# Designing a minibinder for a Bacillota carbohydrate-binding domain-containing protein

Target sequence: MMEVNIMKSYTLYKVNGAPDWSKLPVMPIDTPYKGSERVPVTAQAQLCWDDEGIHVHLSAVESDIRCELTGLLDSVCHDSCLEFFFSPTEAPTYFNIEFNPNCALFLGYGENVDDLVRLIPRDQQKLLQPHANRTADGWEIFYHVPFSFVQQFFPGFKAYEGLHFRGNCFKCGDLTPNPHFFSWNPITGEPFTFHRPDCYGELILGGEQ

Starting binder: MKIIVYLKDPDDGDLVNMEIDYDDDDDDDEQEFTKKKKKKDSGEIKEYTVKVKEKNGILKISATNAIIEKVELL

The predicted pose of the binder on its target:
Amino acid sequence: MMEVNIMKSYTLYKVNGAPDWSKLPVMPIDTPYKGSERVPVTAQAQLCWDDEGIHVHLSAVESDIRCELTGLLDSVCHDSCLEFFFSPTEAPTYFNIEFNPNCALFLGYGENVDDLVRLIPRDQQKLLQPHANRTADGWEIFYHVPFSFVQQFFPGFKAYEGLHFRGNCFKCGDLTPNPHFFSWNPITGEPFTFHRPDCYGELILGGEQ
Amino acid sequence: MKIIVYLKDPDDGDLVNMEIDYDDDDDDDEQEFTKKKKKKDSGEIKEYTVKVKEKNGILKISATNAIIEKVELL
């Protein structure tokens, strides 16, 4: 079977103040792996930006939520987990941001899973302003990735309307009652891993909607 | 500040934790911490290293010869 390179695209519209999520396009996290097409879990992302950073809204329809982890840099992918990975430049170097429904955080920076530098904010509320909610049919998380944080690791980075960069979003739950793995942009290669910068989709900083 | 780093040796699955007294008054310098453990199957002494640097309220932590499983700030 021939592998197909697919590059989906998503435009982050520019917002002023708090996002109106109901008006923003949805990024479906619906490419399944390891039998996940049989699991009754769906997930999506919505992204937008302002001059200060990227606003992120991730949500899942999921009835059998696992949320056991509360620590720093835990293996949060063992719980119900929503993830945003992105490469701010043309280099493969990326951040991975992973949260469970308790805002337990895994934050990393590197070129691949084996060489990740682990990033531990002393105060994650100050850095990312995360908050999570249980919903009628699942859960959701909101946070904000400051461009000042990105510039700390990529000093030449500058956000502007028309900037193209690369990233992906994921839903997993390795130790939930129904283990599952989904991505927005399809990933390929062996062994299976979400940490595939060469399989990212395209992210575009757009203007106002 | 006191940091507990929980490590796993990828070669044999051995669990090694390190309790670190990190000097957060010196936030431009990377600090290196080392623990040695004698491996039962080979008899050789294996060295695990954790490096910590803080800037702008973010700790950068990496490990040599081990995977970081968890970190606790005390």

All structures and binding changes here are computational predictions, not measurements.

## The binder's fifth and sixth strands

Q: Is there any binding benefit from Glu69→Lys?

A: No predicted benefit, no harm. Glu69, on the sixth strand, only grazes the target's Leu73, Asp74 and Ser75, and lysine stays just as marginal beside Asp74 and Arg118. Contacts gained and lost elsewhere may cancel out. The starting design remains the baseline.

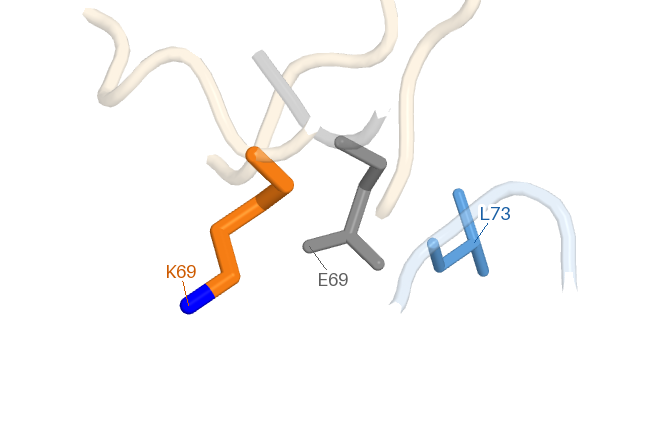
Glu69→Lys near the target's Leu73, with the old side chain gray, the new one orange and target residues blue. In every panel, a dashed line is a polar contact in that particular model; only those that persist from model to model count as bonds in the text.

Q: Does Ile61→Trp strengthen or weaken the complex?

A: It weakens the modelled complex greatly. This fifth-strand residue keeps its backbone hydrogen bond to the target's Arg118 and its packing against Ile120. Tryptophan adds packing against Arg118, while the binder's Met1 loses the target's Arg122. The contacts hardly explain so large a loss, though the bulky ring may strain the fit.

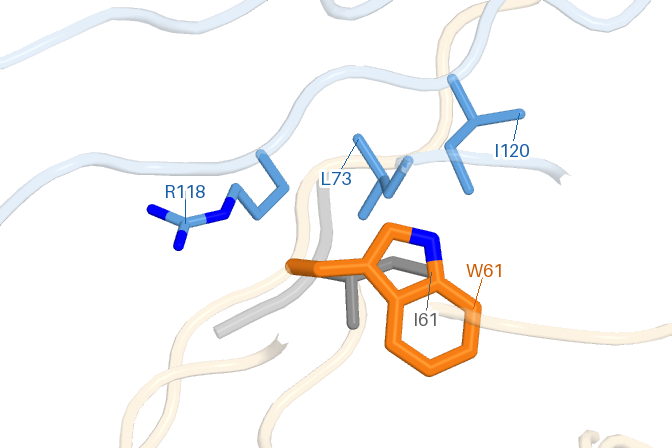
Ile61→Trp beside the target's Leu73, Arg118 and Ile120.

Q: Say we put Val71→His into the binder. Gain, loss or no real change?

A: A predicted loss. Val71, on the sixth strand, rests against the target's Leu73 and Ile120 and forms a backbone hydrogen bond with Leu72. Histidine keeps Ile120, reaches Phe106 and hydrogen-bonds to Arg118, but gives up both leucines. A polar ring seems ill suited to this hydrophobic patch.

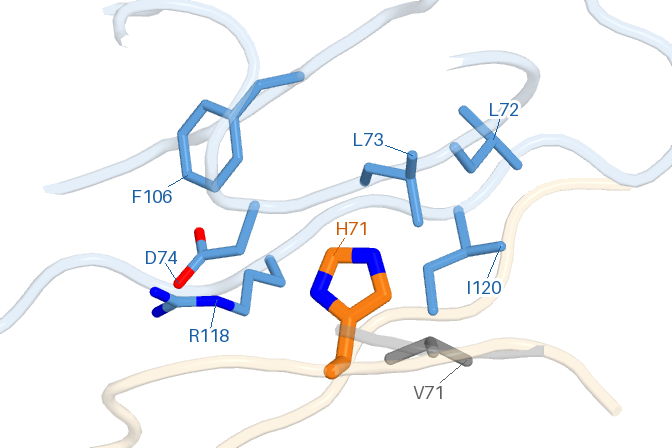
Val71→His among the target's Leu72, Leu73, Phe106, Arg118 and Ile120.

Q: With Ile58→Leu, is binding tightened or loosened?

A: Loosened, by the look of the prediction. Ile58, on the fifth strand, nestles against the target's Leu119, Leu127 and Phe149. Leucine trades Leu127 for Pro121 and Phe153, and the binder's Lys55 and Asn56 lose their hydrogen bonds to the target's Gln152. Different branching may be enough to displace the adjoining loop.

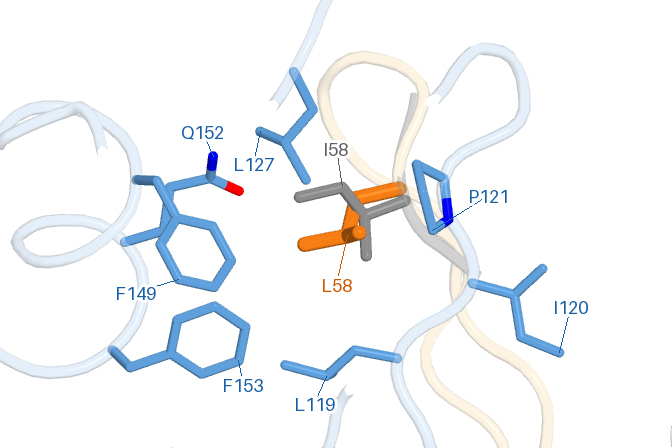
Ile58→Leu among the target's Leu119, Pro121, Leu127, Phe149 and Phe153.

Q: How does Glu69→Thr rate as a change to the binder?

A: Harmful, the prediction suggests. Like glutamate, threonine only brushes the target's Leu73 and Asp74. The binder's Leu59 gains packing against the target's Ile120, but its Val71 and Leu73 lose theirs against the target's Leu73 and Leu72, respectively. Since lysine is tolerated, a shift in the strand is a likelier cause than the missing negative charge.

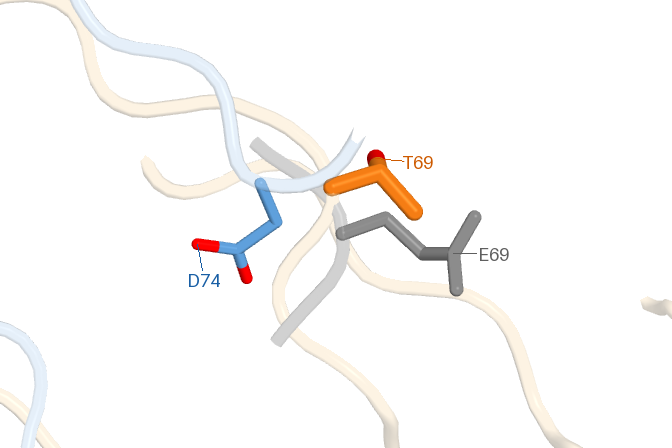
Glu69→Thr near the target's Asp74.

Q: Does Lys60→Ile bring any binding benefit?

A: Yes, a predicted benefit. Lys60, on the fifth strand, lies against the target's Val117, Leu119 and Phe153, and isoleucine keeps the last two. The binder also loses Ile61's packing against the target's Ile120 and Val71's backbone bond to Leu72. The gain plausibly comes from replacing a charge on a greasy surface with a nonpolar, strand-friendly side chain. This candidate becomes the baseline.

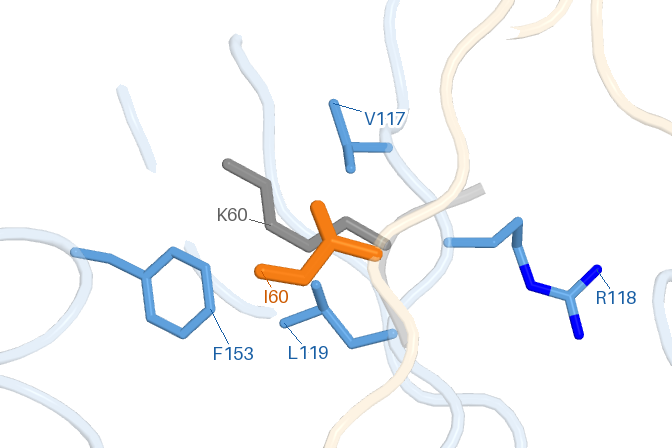
Lys60→Ile beside the target's Val117, Leu119 and Phe153.

## Loops and strands around the interface

Q: Together, do Val5→Leu, Pro10→Lys, Asp24→Glu and Ile68→Val strengthen or weaken the complex?

A: They are predicted to strengthen it. Unlike proline, the loop residue Lys10 engages the target, with a salt bridge to Asp115 and a hydrogen bond to Asp114's backbone. Glu24, also in a loop, preserves the salt bridge to Arg122. Val68, on the sixth strand, still leans on Arg118 and adds a backbone hydrogen bond to it. First-strand position 5 has no lasting contact either way.

The binder's Val71 also regains its bond to the target's Leu72, and Lys55 now packs against Gln152. No single change can be credited, and all four enter the baseline.

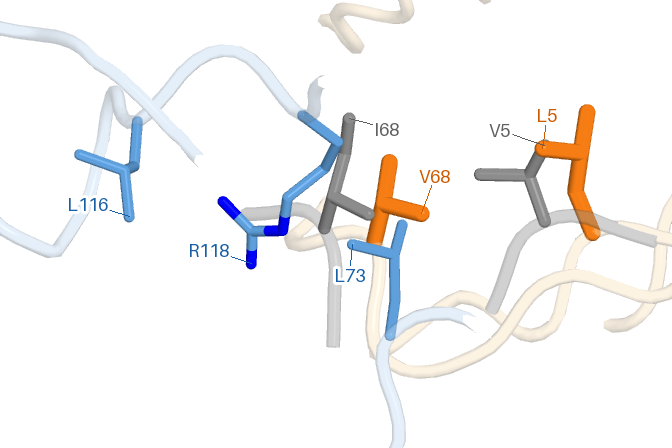
Ile68→Val and Val5→Leu, with the target's Leu73, Leu116 and Arg118.

Q: Suppose the binder carries Lys55→Glu. Gain, loss or no real change?

A: No real change is predicted. This fourth-strand residue stops packing against the target's Gln152 but keeps its backbone hydrogen bond to it. That bond may matter more than the side chain's charge. The baseline keeps lysine.

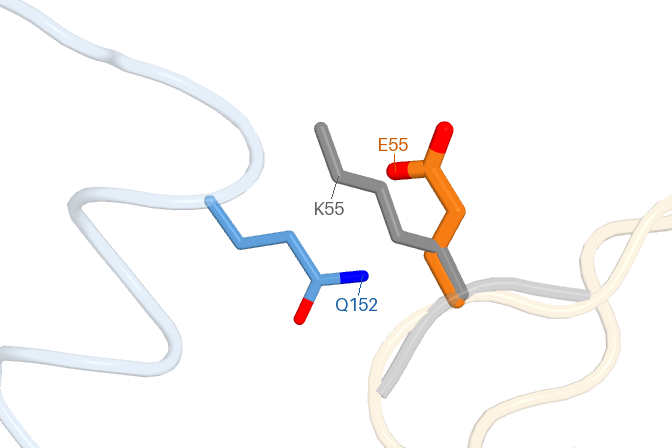
Lys55→Glu beside the target's Gln152.

Q: Does Val71→Arg tighten or loosen binding?

A: It appears to loosen the modelled binding. Arginine packs against the target's Leu72 and Ile120, but loses valine's contact with Leu73 and the backbone bond to Leu72. As with histidine, a larger polar side chain seems to unsettle this patch.

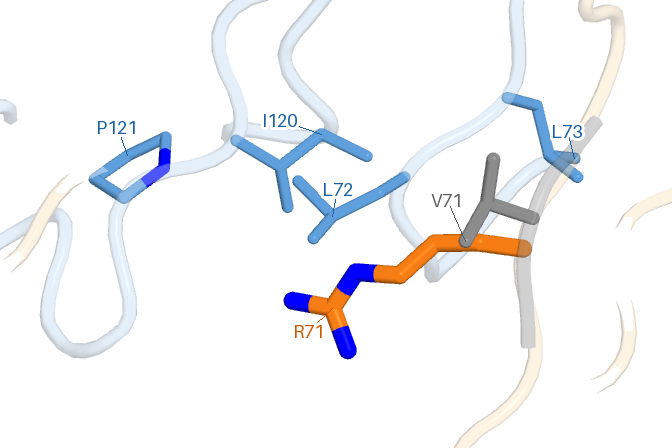
Val71→Arg beside the target's Leu72, Leu73 and Ile120.

Q: How would you rate Lys8→Arg?

A: Neutral for predicted binding. Neither side chain holds a contact with the target from this first-strand position, and the charge is unchanged. The baseline stands.

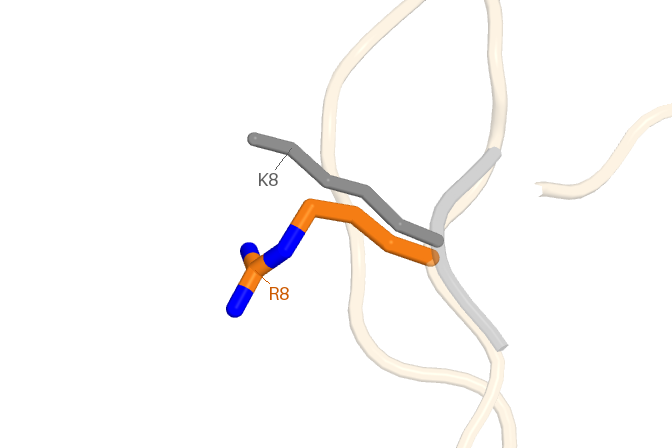
Lys8→Arg, with no target residue close enough to draw.

Q: Is anything gained from Lys38→Arg?

A: Neither benefit nor harm is computed. This third-strand position also lacks any lasting target contact before or after, so the swap presumably has little to act on. Lysine stays.

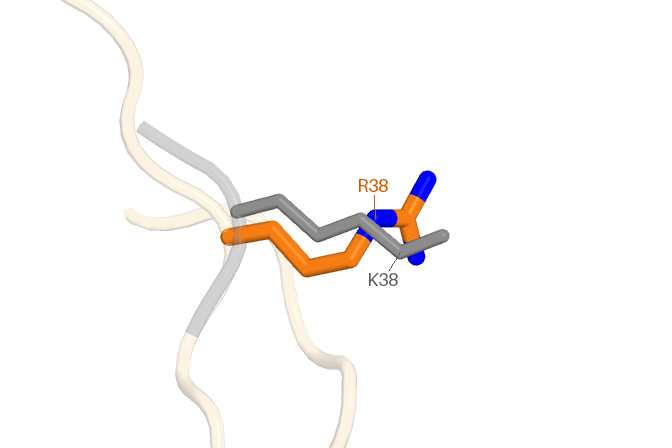
Lys38→Arg, with no target residue near enough to show.

## Contacts along the target's leucines, Arg122 and Gln152

Q: Does Val71→Ile make the complex stronger or weaker?

A: Neither, in the prediction. Isoleucine loses the backbone bond to the target's Leu72 but keeps valine's packing against Leu73 and Ile120. Histidine and arginine both lose Leu73, so that nonpolar contact may be what counts. The baseline retains valine.

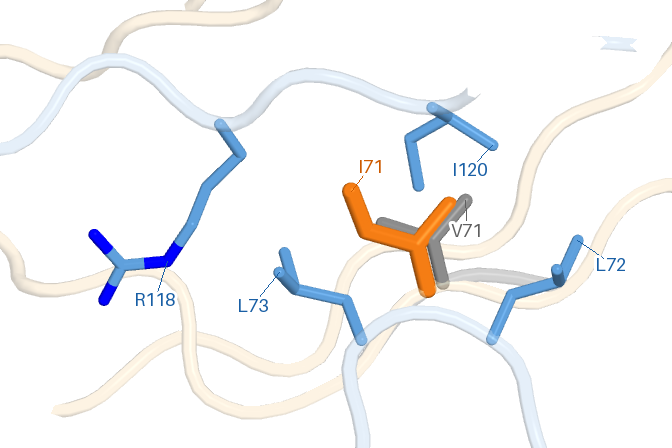
Val71→Ile among the target's Leu72, Leu73, Arg118 and Ile120.

Q: Say we combine Lys55→His, Gly57→Glu, Ile61→Leu and Lys70→Glu. Gain, loss or no real change?

A: A computed loss. His55 still touches the target's Gln152 but lacks the backbone bond. Glu57, in a loop, keeps glycine's backbone bond to Arg122 and adds a salt bridge to Lys126. Leu61 stays bonded to Arg118 and picks up Ile120, while Glu70 turns a glancing contact with the target's Leu73 into packing.

The binder's Glu69 gains a backbone bond to Arg118, but Lys10 loses its salt bridge, and its Val71 and Leu73 lose their packing against the target's leucines. These losses may outweigh the gains, though no one change can be blamed.

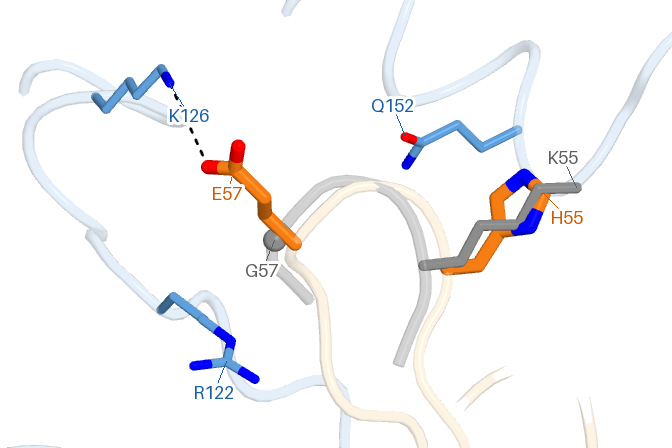
Gly57→Glu and Lys55→His, with the target's Arg122, Lys126 and Gln152.

Q: With Glu24→Gln, Lys55→Asn, Asn56→Leu and Gly57→Asp, is binding tighter or looser?

A: Looser, as modelled. Gln24 reduces the salt bridge with the target's Arg122 to a hydrogen bond. Asn55 only skims Gln152, and Leu56, in the loop, packs against it without hydrogen bonding. Asp57 keeps the backbone bond to Arg122 and pairs with Lys126. That new bridge apparently cannot offset the lost polar contacts, or perhaps the loss of a flexible glycine.

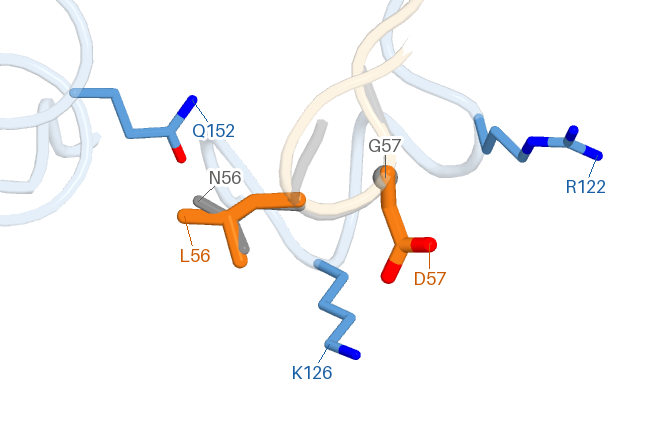
Gly57→Asp and Asn56→Leu, with the target's Arg122, Lys126 and Gln152.

Q: How does Ile58→Phe rate?

A: Very harmful to predicted binding. Phenylalanine keeps the target's Leu119, Leu127 and Phe149 and adds Pro121, yet the binder's Lys55 loses its hold on Gln152. Leucine also breaks Lys55's hydrogen bond, suggesting that isoleucine's shape lets the pocket and the neighboring contacts fit together.

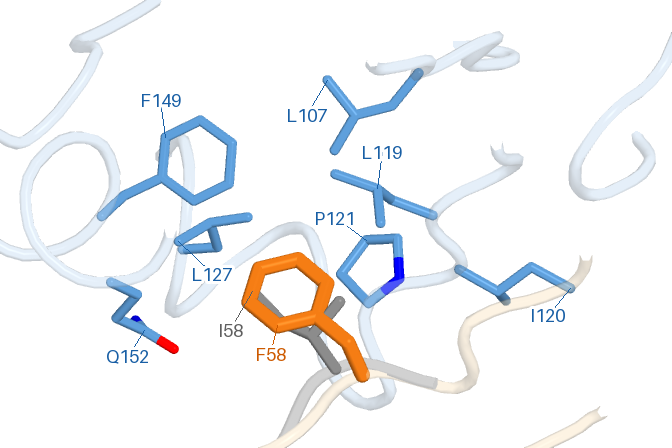
Ile58→Phe among the target's Leu119, Pro121, Leu127, Phe149 and Gln152.

Q: Is there any benefit from combining Lys10→Arg, Glu54→Pro, Ile58→Leu and Val68→Ile?

A: None: the set is a large predicted liability. Arg10 keeps the bond to the target's Asp114 but loses the Asp115 salt bridge. Pro54, on the fourth strand, forfeits glutamate's packing and salt bridge with Arg122. Leu58 trades Leu119 and Leu127 for Pro121 and Phe153, while Ile68 preserves the Arg118 contacts.

The binder's Ile61 and Leu73 gain packing against the target's Ile120, but Lys55 and Val71 lose their backbone bonds. Ile58→Leu is unfavorable alone in the starting design and probably contributes, but the other changes' shares are unknown.

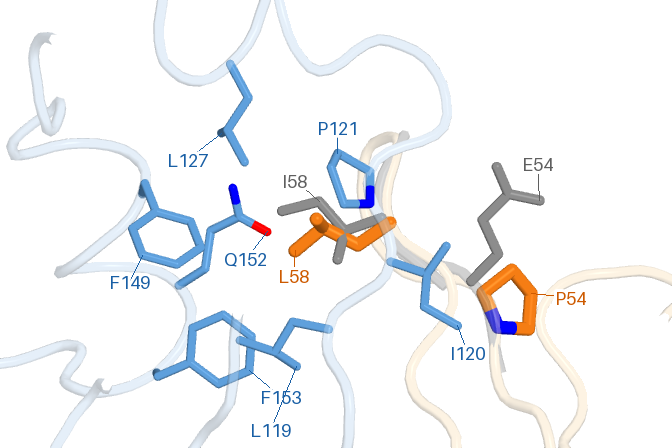
Ile58→Leu and Glu54→Pro, with the target's Leu119, Pro121, Leu127, Phe149 and Phe153.

## The whole interface

The best design carries Lys60→Ile, Val5→Leu, Pro10→Lys, Asp24→Glu and Ile68→Val. It is predicted to bind far better than the start, with a confidently modelled interface.

Best binder: MKIILYLKDKDDGDLVNMEIDYDEDDDDDEQEFTKKKKKKDSGEIKEYTVKVKEKNGILIISATNAIVEKVELL

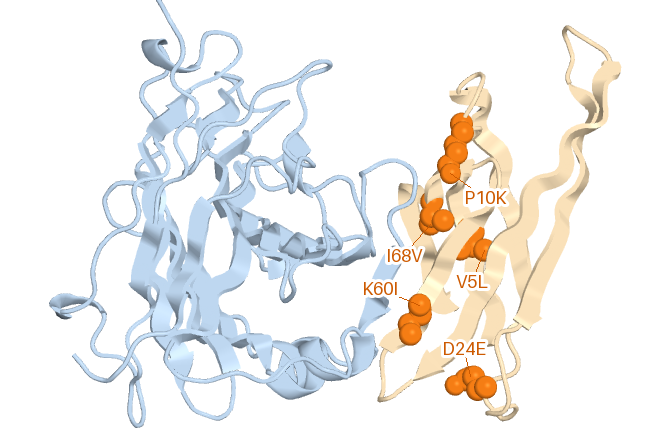
The final complex, with the target pale blue, the binder pale orange and side chains that differ from the start as orange spheres.

The predictions favor a binder whose residues 57, 59 and 61 pair through their backbones with the target's Arg122, Ile120 and Arg118. Nonpolar side chains complete this core: isoleucine at binder position 58 against the target's Leu119, Leu127 and Phe149, isoleucine at 60 against Leu119 and Phe153, and valine or isoleucine at 71 against Leu73 and Ile120.

Around the rim, the favored design sets acids at binder positions 24 and 54 against the target's Arg122, lysine at 10 against Asp115, and hydrogen bonds from 55 and 56 to Gln152. Support for these comes mostly from grouped changes.

The predictions disfavor leucine or phenylalanine at binder position 58, tryptophan at 61, threonine at 69, and histidine or arginine at 71. Extra contacts from a larger side chain tend not to pay when they cost existing ones nearby.